# Designing a minibinder against a bacterial DUF3850 domain-containing protein

Target, a bacterial DUF3850 domain-containing protein: MKVVKKKILPEYFRVVRARKKNFEIRVDEDNVQVGDLLILEEWDGFYTGNSVRRHVKYVLRDAPSLGLKPGYCIISW

Starting binder: MSEHLKELVEILREADEEGDKEIVTEAAMLIVAILLAEGPKALDFLTREEYEFVKEKVSKNPKLAKGFKEIESEQ

This is the structural model for those sequences.
Amino acid sequence: MKVVKKKILPEYFRVVRARKKNFEIRVDEDNVQVGDLLILEEWDGFYTGNSVRRHVKYVLRDAPSLGLKPGYCIISW
Amino acid sequence: MSEHLKELVEILREADEEGDKEIVTEAAMLIVAILLAEGPKALDFLTREEYEFVKEKVSKNPKLAKGFKEIESEQ
């Protein structure tokens, strides 16, 4: 298990915090794996001090047949 | 996995009600991907109502519709 920190804009932070979605599309970097701790830090040109912590339950990779842009993954918790 | 799948279906339902097409597409993509990875037995975690709802939403996206049809053909 590793800790992965990623910036998230306030608009998307509100959506995640409100449980309107439990996933994020990201460039496939940091080798995010199921069981990792994802920390989404609200960032508006500076860190606001707000964050959410989520355990990764699923990562979709290499799925152009389903419409996923090459080089991207969807991290779901 | 069944809890995660059902959470995604609820997210899909709420996003559809709110007209958030981006979330609808992304949630549906994850649902189809999970069903493909787990095989047709994963459909047993869905109620009939949930199944028909997912089928309706994925039918609007050709790639997802194809993936869903492949899952159904493996039953």
């Amino acid at each position: 298990m590793k800790v992965v920190k990623k910036k998230i804009l306030p608009e998307y932070f509100r959506v995640v915090r409100a449980r309107k979605k439990n996933f994020e599309i990201r460039v496939d970097e940091d080798n995010v794996q199921v069981g990792d701790l994802l920390i989404l830090e609200e960032w508006d040109g500076f860190y606001t001090g707000n964050s959410v912590r989520r355990h990764v339950k699923y990562v979709l990779r290499d799925a152009p047949s389903l419409g996923l842009k090459p080089g991207y993954c969807i991290i779901s918790w | 996995m069944s809890e995660h799948l059902k959470e995604l279906v609820e997210i899909l339902r709420e996003a559809d009600e709110e007209g958030d097409k981006e979330i609808v597409t992304e949630a549906a993509m994850l649902i189809v991907a999970i069903l493909l990875a787990e095989g047709p037995k994963a459909l047993d975690f869905l109620t009939r109502e949930e199944y028909e709802f997912v089928k309706e939403k994925v039918s609007k996206n050709p790639k997802l519709a194809k993936g869903f049809k492949e899952i159904e053909s493996e039953q």

All structures and binding changes here are computed predictions, not measurements.

## 1. p.Ile23Gln

Q: With p.Ile23Gln in helix 2, does the binder become less sticky toward the target?

A: Yes, it is predicted to be less sticky. Ile23 rests against target Lys21. Glutamine keeps that contact, reaches target Phe23 and hydrogen-bonds to the target's Lys20 backbone, while binder Leu30 loses target Leu60. The new bond may not repay the cost of partly burying a polar amide. The starting design remains the template, the best design so far, on which each step builds.

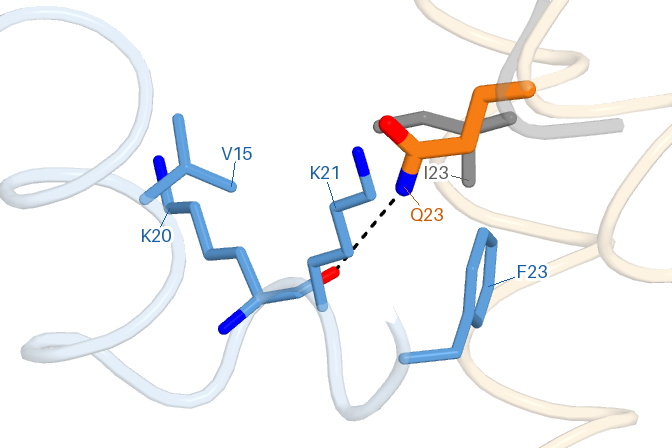
Binder p.Ile23Gln, with the old side chain gray, the new one orange, and target Val15, Lys20, Lys21 and Phe23 blue. Only one of the repeated predictions is pictured each time, with dashes for its possible hydrogen bonds; some don't hold up in repeat predictions, and the text doesn't count them.

## 2. p.Ala33Gln

Q: Would p.Ala33Gln, in helix 2, make a stronger or a weaker candidate for binding?

A: Much weaker, the prediction suggests. Ala33 sits against target Leu60, and with glutamine the binder cannot be placed reliably, so its contacts are unknown. A long polar side chain probably has no room here. The template keeps alanine.

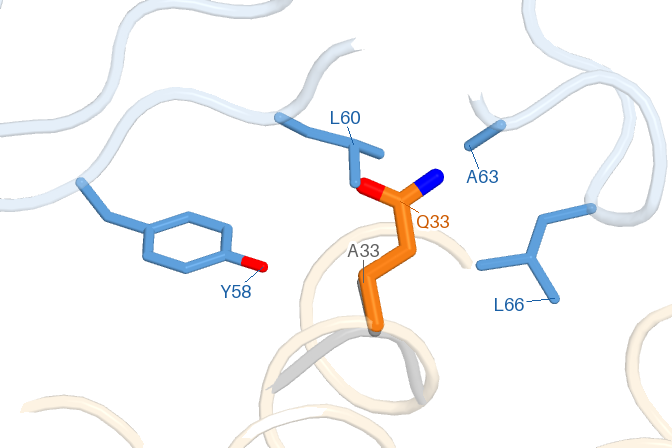
Binder p.Ala33Gln, laid onto the template's pose, beside target Tyr58, Leu60, Ala63 and Leu66.

## 3. p.Leu8Tyr

Q: Would you expect p.Leu8Tyr, in helix 1, to destabilise the binder–target complex?

A: No, predicted stability stays about the same. Both side chains touch target Phe23, and tyrosine adds a hydrogen bond to target Ser76. Among other shifts, binder His4 loses its own bond to that serine, and binder Glu7 trades its salt bridge with target Lys57 for a hydrogen bond to target Asn22. Gains and losses may cancel, and the mutation is not kept.

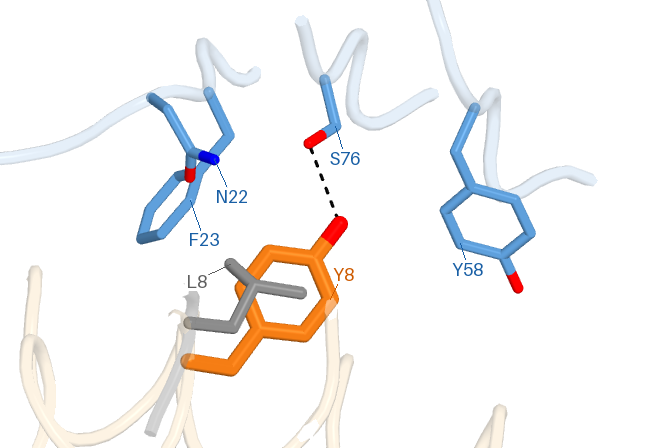
Binder p.Leu8Tyr with target Asn22, Phe23, Tyr58 and Ser76.

## 4. p.Leu36Asn

Q: Is binding impaired by p.Leu36Asn in helix 2?

A: Yes, predicted binding is severely impaired. Leu36 lies against target Leu66, whereas asparagine finds no lasting contact. Binder Lys63 also loses its hydrogen bond to the target's Pro64 backbone. A polar amide is probably poor cover for the target's greasy leucine. The template stands.

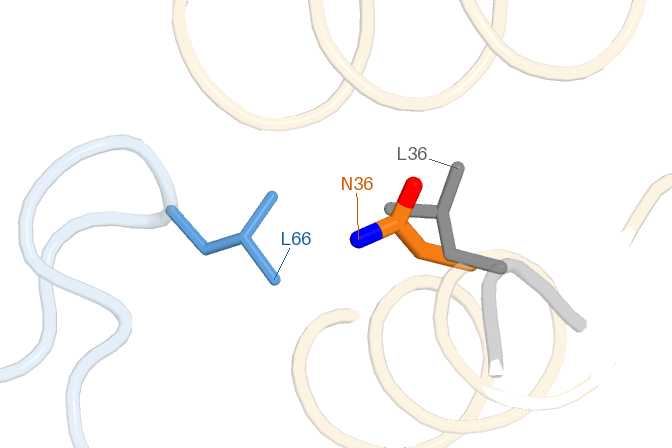
Binder p.Leu36Asn beside target Leu66.

## 5. p.Lys63Gln

Q: Does p.Lys63Gln, in helix 5, make the binder less sticky?

A: No, it is modelled as about equally sticky. Like lysine, glutamine hydrogen-bonds to the target's Pro64 backbone and touches its Ser65 and Leu66, so the positive charge appears dispensable. The template retains lysine.

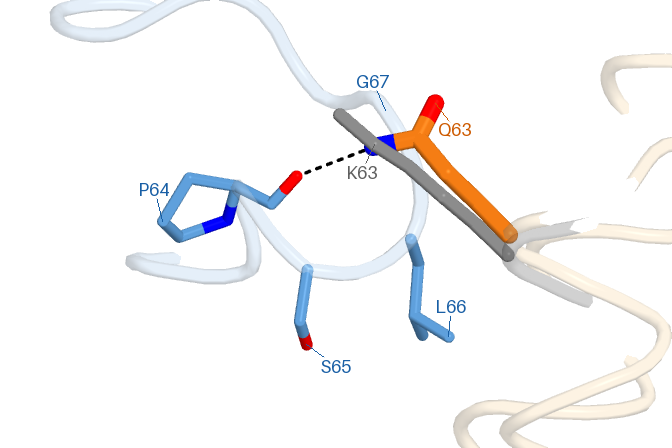
Binder p.Lys63Gln with target Pro64, Ser65, Leu66 and Gly67.

## 6. p.Ala33Gly

Q: Would the p.Ala33Gly variant be a stronger or a weaker candidate?

A: Stronger, by prediction. Alanine's methyl group meets target Leu60, while glycine only grazes the target's Tyr58, Leu60 and Leu66. Binder His4 gains packing against target Ser76 and Trp77, binder Met29 shifts from target Leu60 to Ile74, and binder Lys63 loses its bond to the target backbone. Given the glutamine result, space seems tight here, and removing the side chain may let helix 2 settle more comfortably. This variant becomes the template.

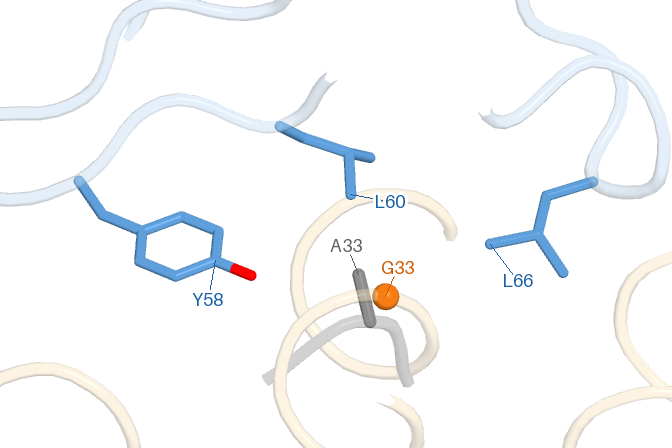
Binder p.Ala33Gly with target Tyr58, Leu60 and Leu66.

## 7. p.Leu64Ala

Q: Would you expect p.Leu64Ala, in helix 5, to destabilise the complex?

A: Yes, it is predicted to be greatly destabilised. Leu64 contacts target Leu66, and the alanine variant yields no trustworthy bound arrangement. A methyl group is probably too short to preserve this hydrophobic contact. The template keeps leucine.

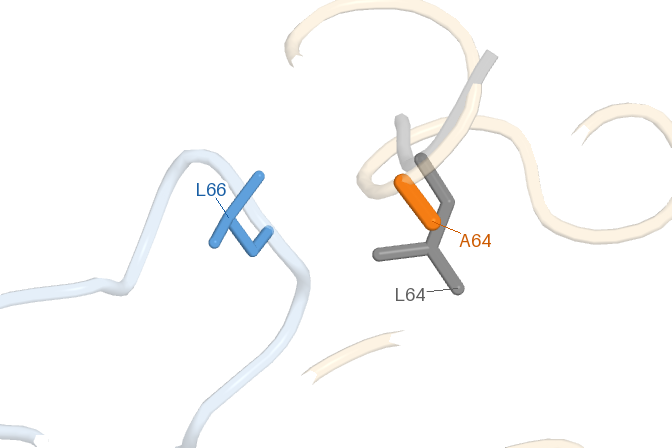
Binder p.Leu64Ala, laid onto the template's pose, beside target Leu66.

## 8. p.Met29Gln

Q: Is binding impaired by p.Met29Gln in helix 2?

A: Yes, computed binding falls sharply. Met29 nestles among target Leu66, Gly67, Leu68 and Ile74. Glutamine keeps the isoleucine contact but replaces the loop packing with hydrogen bonds to the target backbone at Leu66 and Gly67. These apparently cannot substitute for nonpolar contact in so hydrophobic a spot. The template is unchanged.

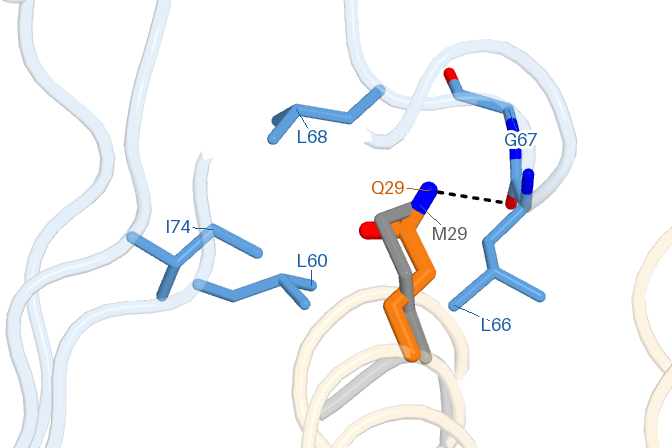
Binder p.Met29Gln with target Leu60, Leu66, Gly67, Leu68 and Ile74.

## 9. p.Ile11Ser

Q: With p.Ile11Ser in helix 1, does the binder become less sticky?

A: No, it is predicted to become stickier. Ile11 leans on target Lys21 and Asn22, whereas serine hydrogen-bonds to that asparagine and the target's Lys20 backbone. A small hydroxyl side chain plausibly suits this polar loop better. Other contacts shift too: binder Glu14, Ile23 and Glu26 gain target Lys20, Phe23 and Ile74, respectively, while the losses include binder Glu18's salt bridge to target Lys20. Ser11 joins Gly33 in the template.

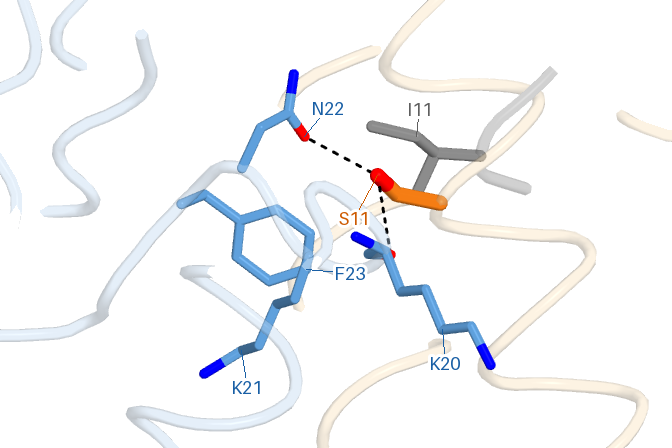
Binder p.Ile11Ser with target Lys20, Lys21, Asn22 and Phe23.

## 10. p.Met29Ile

Q: Would p.Met29Ile give a stronger or a weaker candidate?

A: Weaker, as modelled. Met29 now touches target Gly67, Leu68 and Ile74, and isoleucine keeps these and adds target Leu66. Among the changes nearby, however, binder Glu26 loses target Phe23 and Ile74. The branched side chain may fit less readily than flexible methionine and disturb its neighbours. Methionine stays.

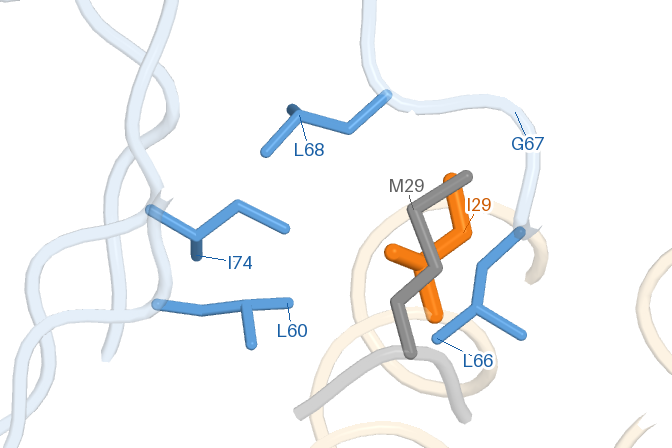
Binder p.Met29Ile with target Leu60, Leu66, Gly67, Leu68 and Ile74.

## 11. p.Glu7Asp

Q: Would you expect p.Glu7Asp, in helix 1, to destabilise the complex?

A: No, computed stability is about the same. Glu7 forms a salt bridge with target Lys57, while the shorter aspartate only brushes that lysine and target Asn22. The bridge seems to contribute little, in line with step 3. The template keeps glutamate.

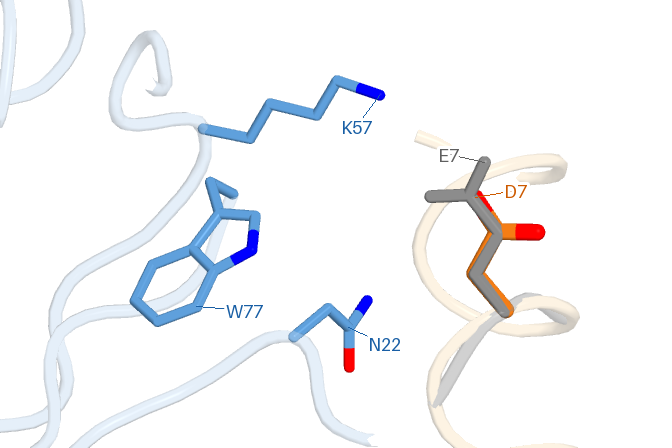
Binder p.Glu7Asp with target Asn22, Lys57 and Trp77.

## 12. p.Met29Trp

Q: Is binding impaired by p.Met29Trp?

A: Yes, it is predicted to be heavily impaired. Tryptophan retains methionine's partners, adds target Ile25 and Leu66, and hydrogen-bonds to the latter's backbone. Despite gains elsewhere, binder Ser11 loses its hydrogen bonds and binder His4 loses target Trp77. The bulky ring may push the binder out of its previous fit. The mutation is dropped.

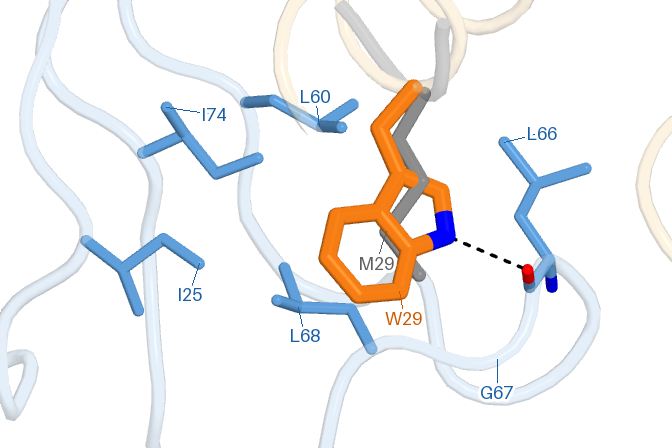
Binder p.Met29Trp with target Ile25, Leu66, Gly67, Leu68 and Ile74.

## 13. p.Leu30Tyr

Q: Does p.Leu30Tyr, in helix 2, leave the binder less sticky?

A: Yes, far less sticky in the prediction. Leu30 sits among target Phe23, Tyr58, Ile74 and Ser76. Tyrosine keeps these, adds target Leu60, and hydrogen-bonds to the target's Ser76 and Tyr58 backbone. Surrounding contacts rearrange, with binder Ile23 losing target Phe23 and binder Glu26 losing target Ile74. The contacts alone do not explain so large a drop, though crowding is possible. The template retains leucine.

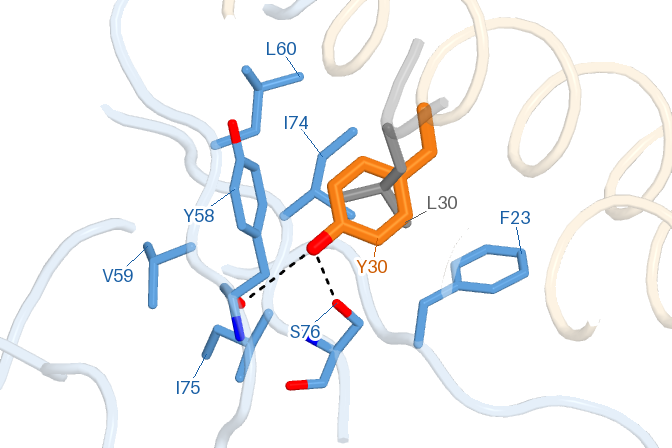
Binder p.Leu30Tyr with target Phe23, Tyr58, Leu60, Ile74 and Ser76.

## 14. p.Glu26Asp

Q: Would p.Glu26Asp, in helix 2, make a stronger or a weaker candidate?

A: It is expected to be weaker. Glu26 lies along target Phe23, Ile25 and Ile74, and aspartate no longer reaches Ile25. Since the charge is unchanged, glutamate's extra methylene probably matters for packing. The template stands.

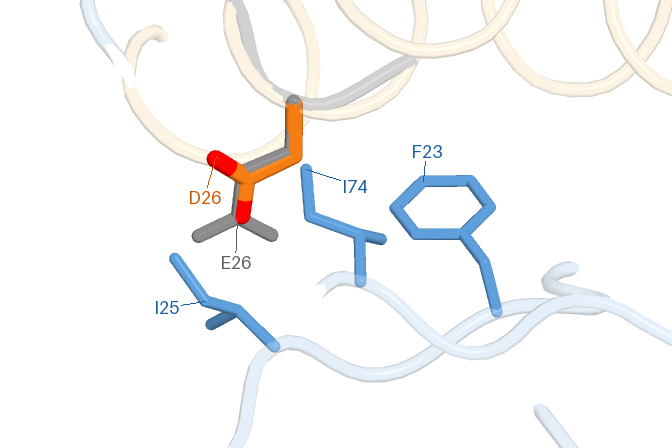
Binder p.Glu26Asp with target Phe23, Ile25 and Ile74.

## 15. p.His4Lys

Q: Would you expect p.His4Lys, in helix 1, to destabilise the complex?

A: Yes, the modelled complex is destabilised. His4 fits against target Lys57, Ser76 and Trp77 and hydrogen-bonds to the serine. Lysine keeps that bond and adds one to the target's Trp77 backbone, but loses the packing. Binder Glu7's salt bridge and binder Ser11's hydrogen bonds also disappear. The ring may suit this spot better than a positive charge near target Lys57. Histidine stays.

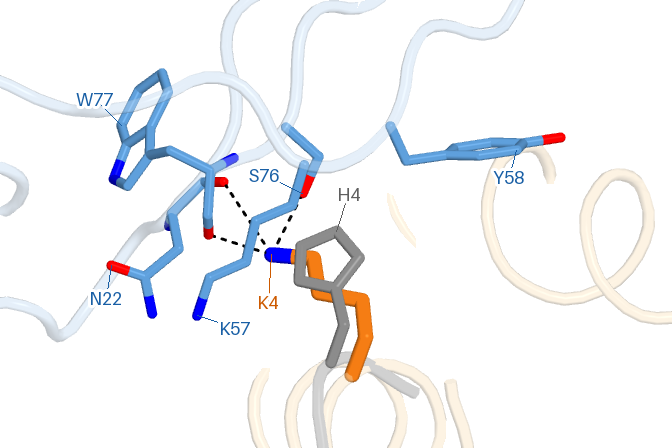
Binder p.His4Lys with target Asn22, Lys57, Ser76 and Trp77.

## 16. p.Glu26Ser

Q: Is binding impaired by p.Glu26Ser?

A: Yes, predicted binding is impaired. Serine keeps target Phe23 but loses glutamate's contacts with target Ile25 and Ile74, and some binder contacts with target Lys20 and Lys21 also vanish. As with aspartate, the side chain seems too short. The template is unchanged.

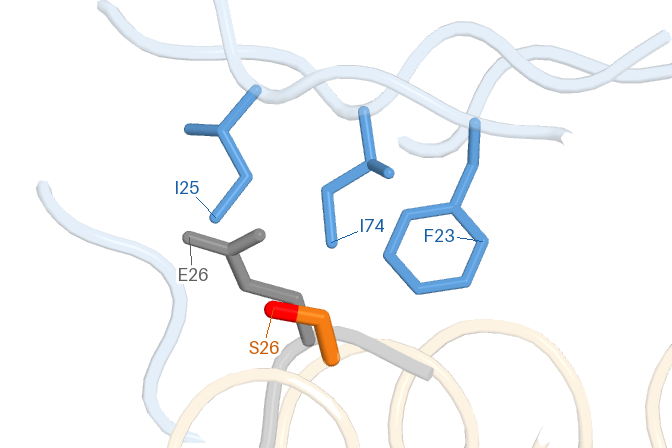
Binder p.Glu26Ser with target Phe23, Ile25 and Ile74.

## 17. p.Leu64Met

Q: With p.Leu64Met, does the binder become less sticky?

A: Yes, it is computed to be less sticky. Leu64 rests against target Leu66, which methionine only skims. The penalty is milder than with alanine, suggesting that hydrophobic bulk helps and leucine's shape fits better. The template keeps leucine.

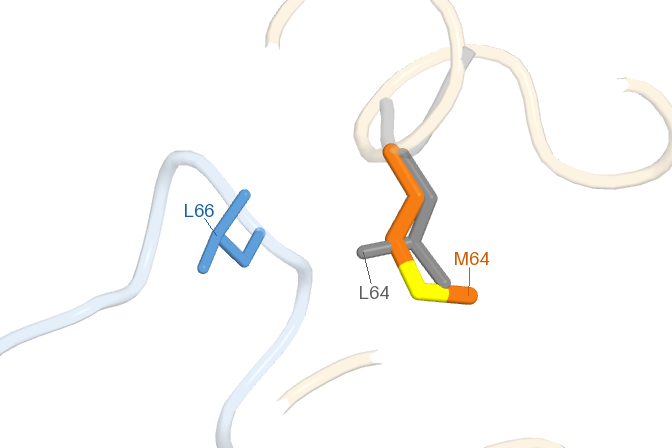
Binder p.Leu64Met beside target Leu66.

## The resulting design

The best design carries p.Ile11Ser and p.Ala33Gly. It is predicted to bind far better than the starting binder, with a confidently modelled interface in which the binder's Gly33 backbone hydrogen-bonds to target Tyr58.

Its sequence: MSEHLKELVESLREADEEGDKEIVTEAAMLIVGILLAEGPKALDFLTREEYEFVKEKVSKNPKLAKGFKEIESEQ

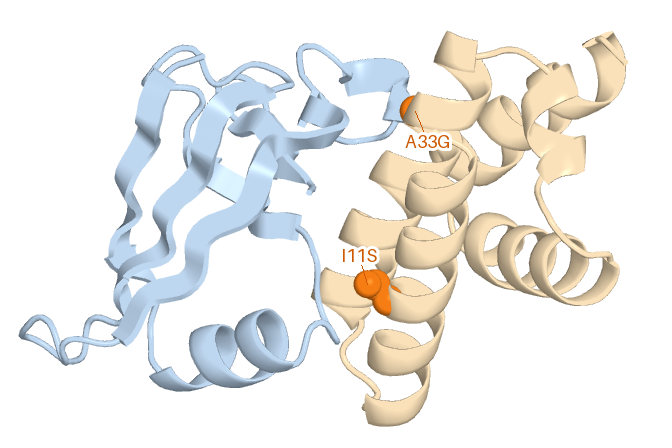
The whole complex, with the target pale blue, the binder pale orange, and side chains that differ from the start as orange spheres.

## What does this target want from a binder?

The predictions favor closely fitted packing from helix 2 against the target's Phe23, Ile25, Tyr58, Leu68 and Ile74. On the binder, they prefer isoleucine at 23, glutamate's reach at 26, flexible nonpolar methionine at 29, leucine at 30 and glycine at 33. Binder Leu36 and Leu64 supply hydrophobic cover for target Leu66.

Along helix 1, they favor a small hydrogen-bonding residue at 11, facing target Lys20 and Asn22, and histidine at 4, beside target Ser76 and Trp77. Binder positions 7, 8 and 63 tolerate the substitutions tried.

They disfavor large aromatics at binder positions 29 and 30, shorter side chains at 26 and 64, lysine at 4, and polar amides at 23, 29, 33 and 36. Added hydrogen bonds accompany a predicted gain at the target's polar loop when serine makes them, but do not rescue a poor fit on its hydrophobic surface.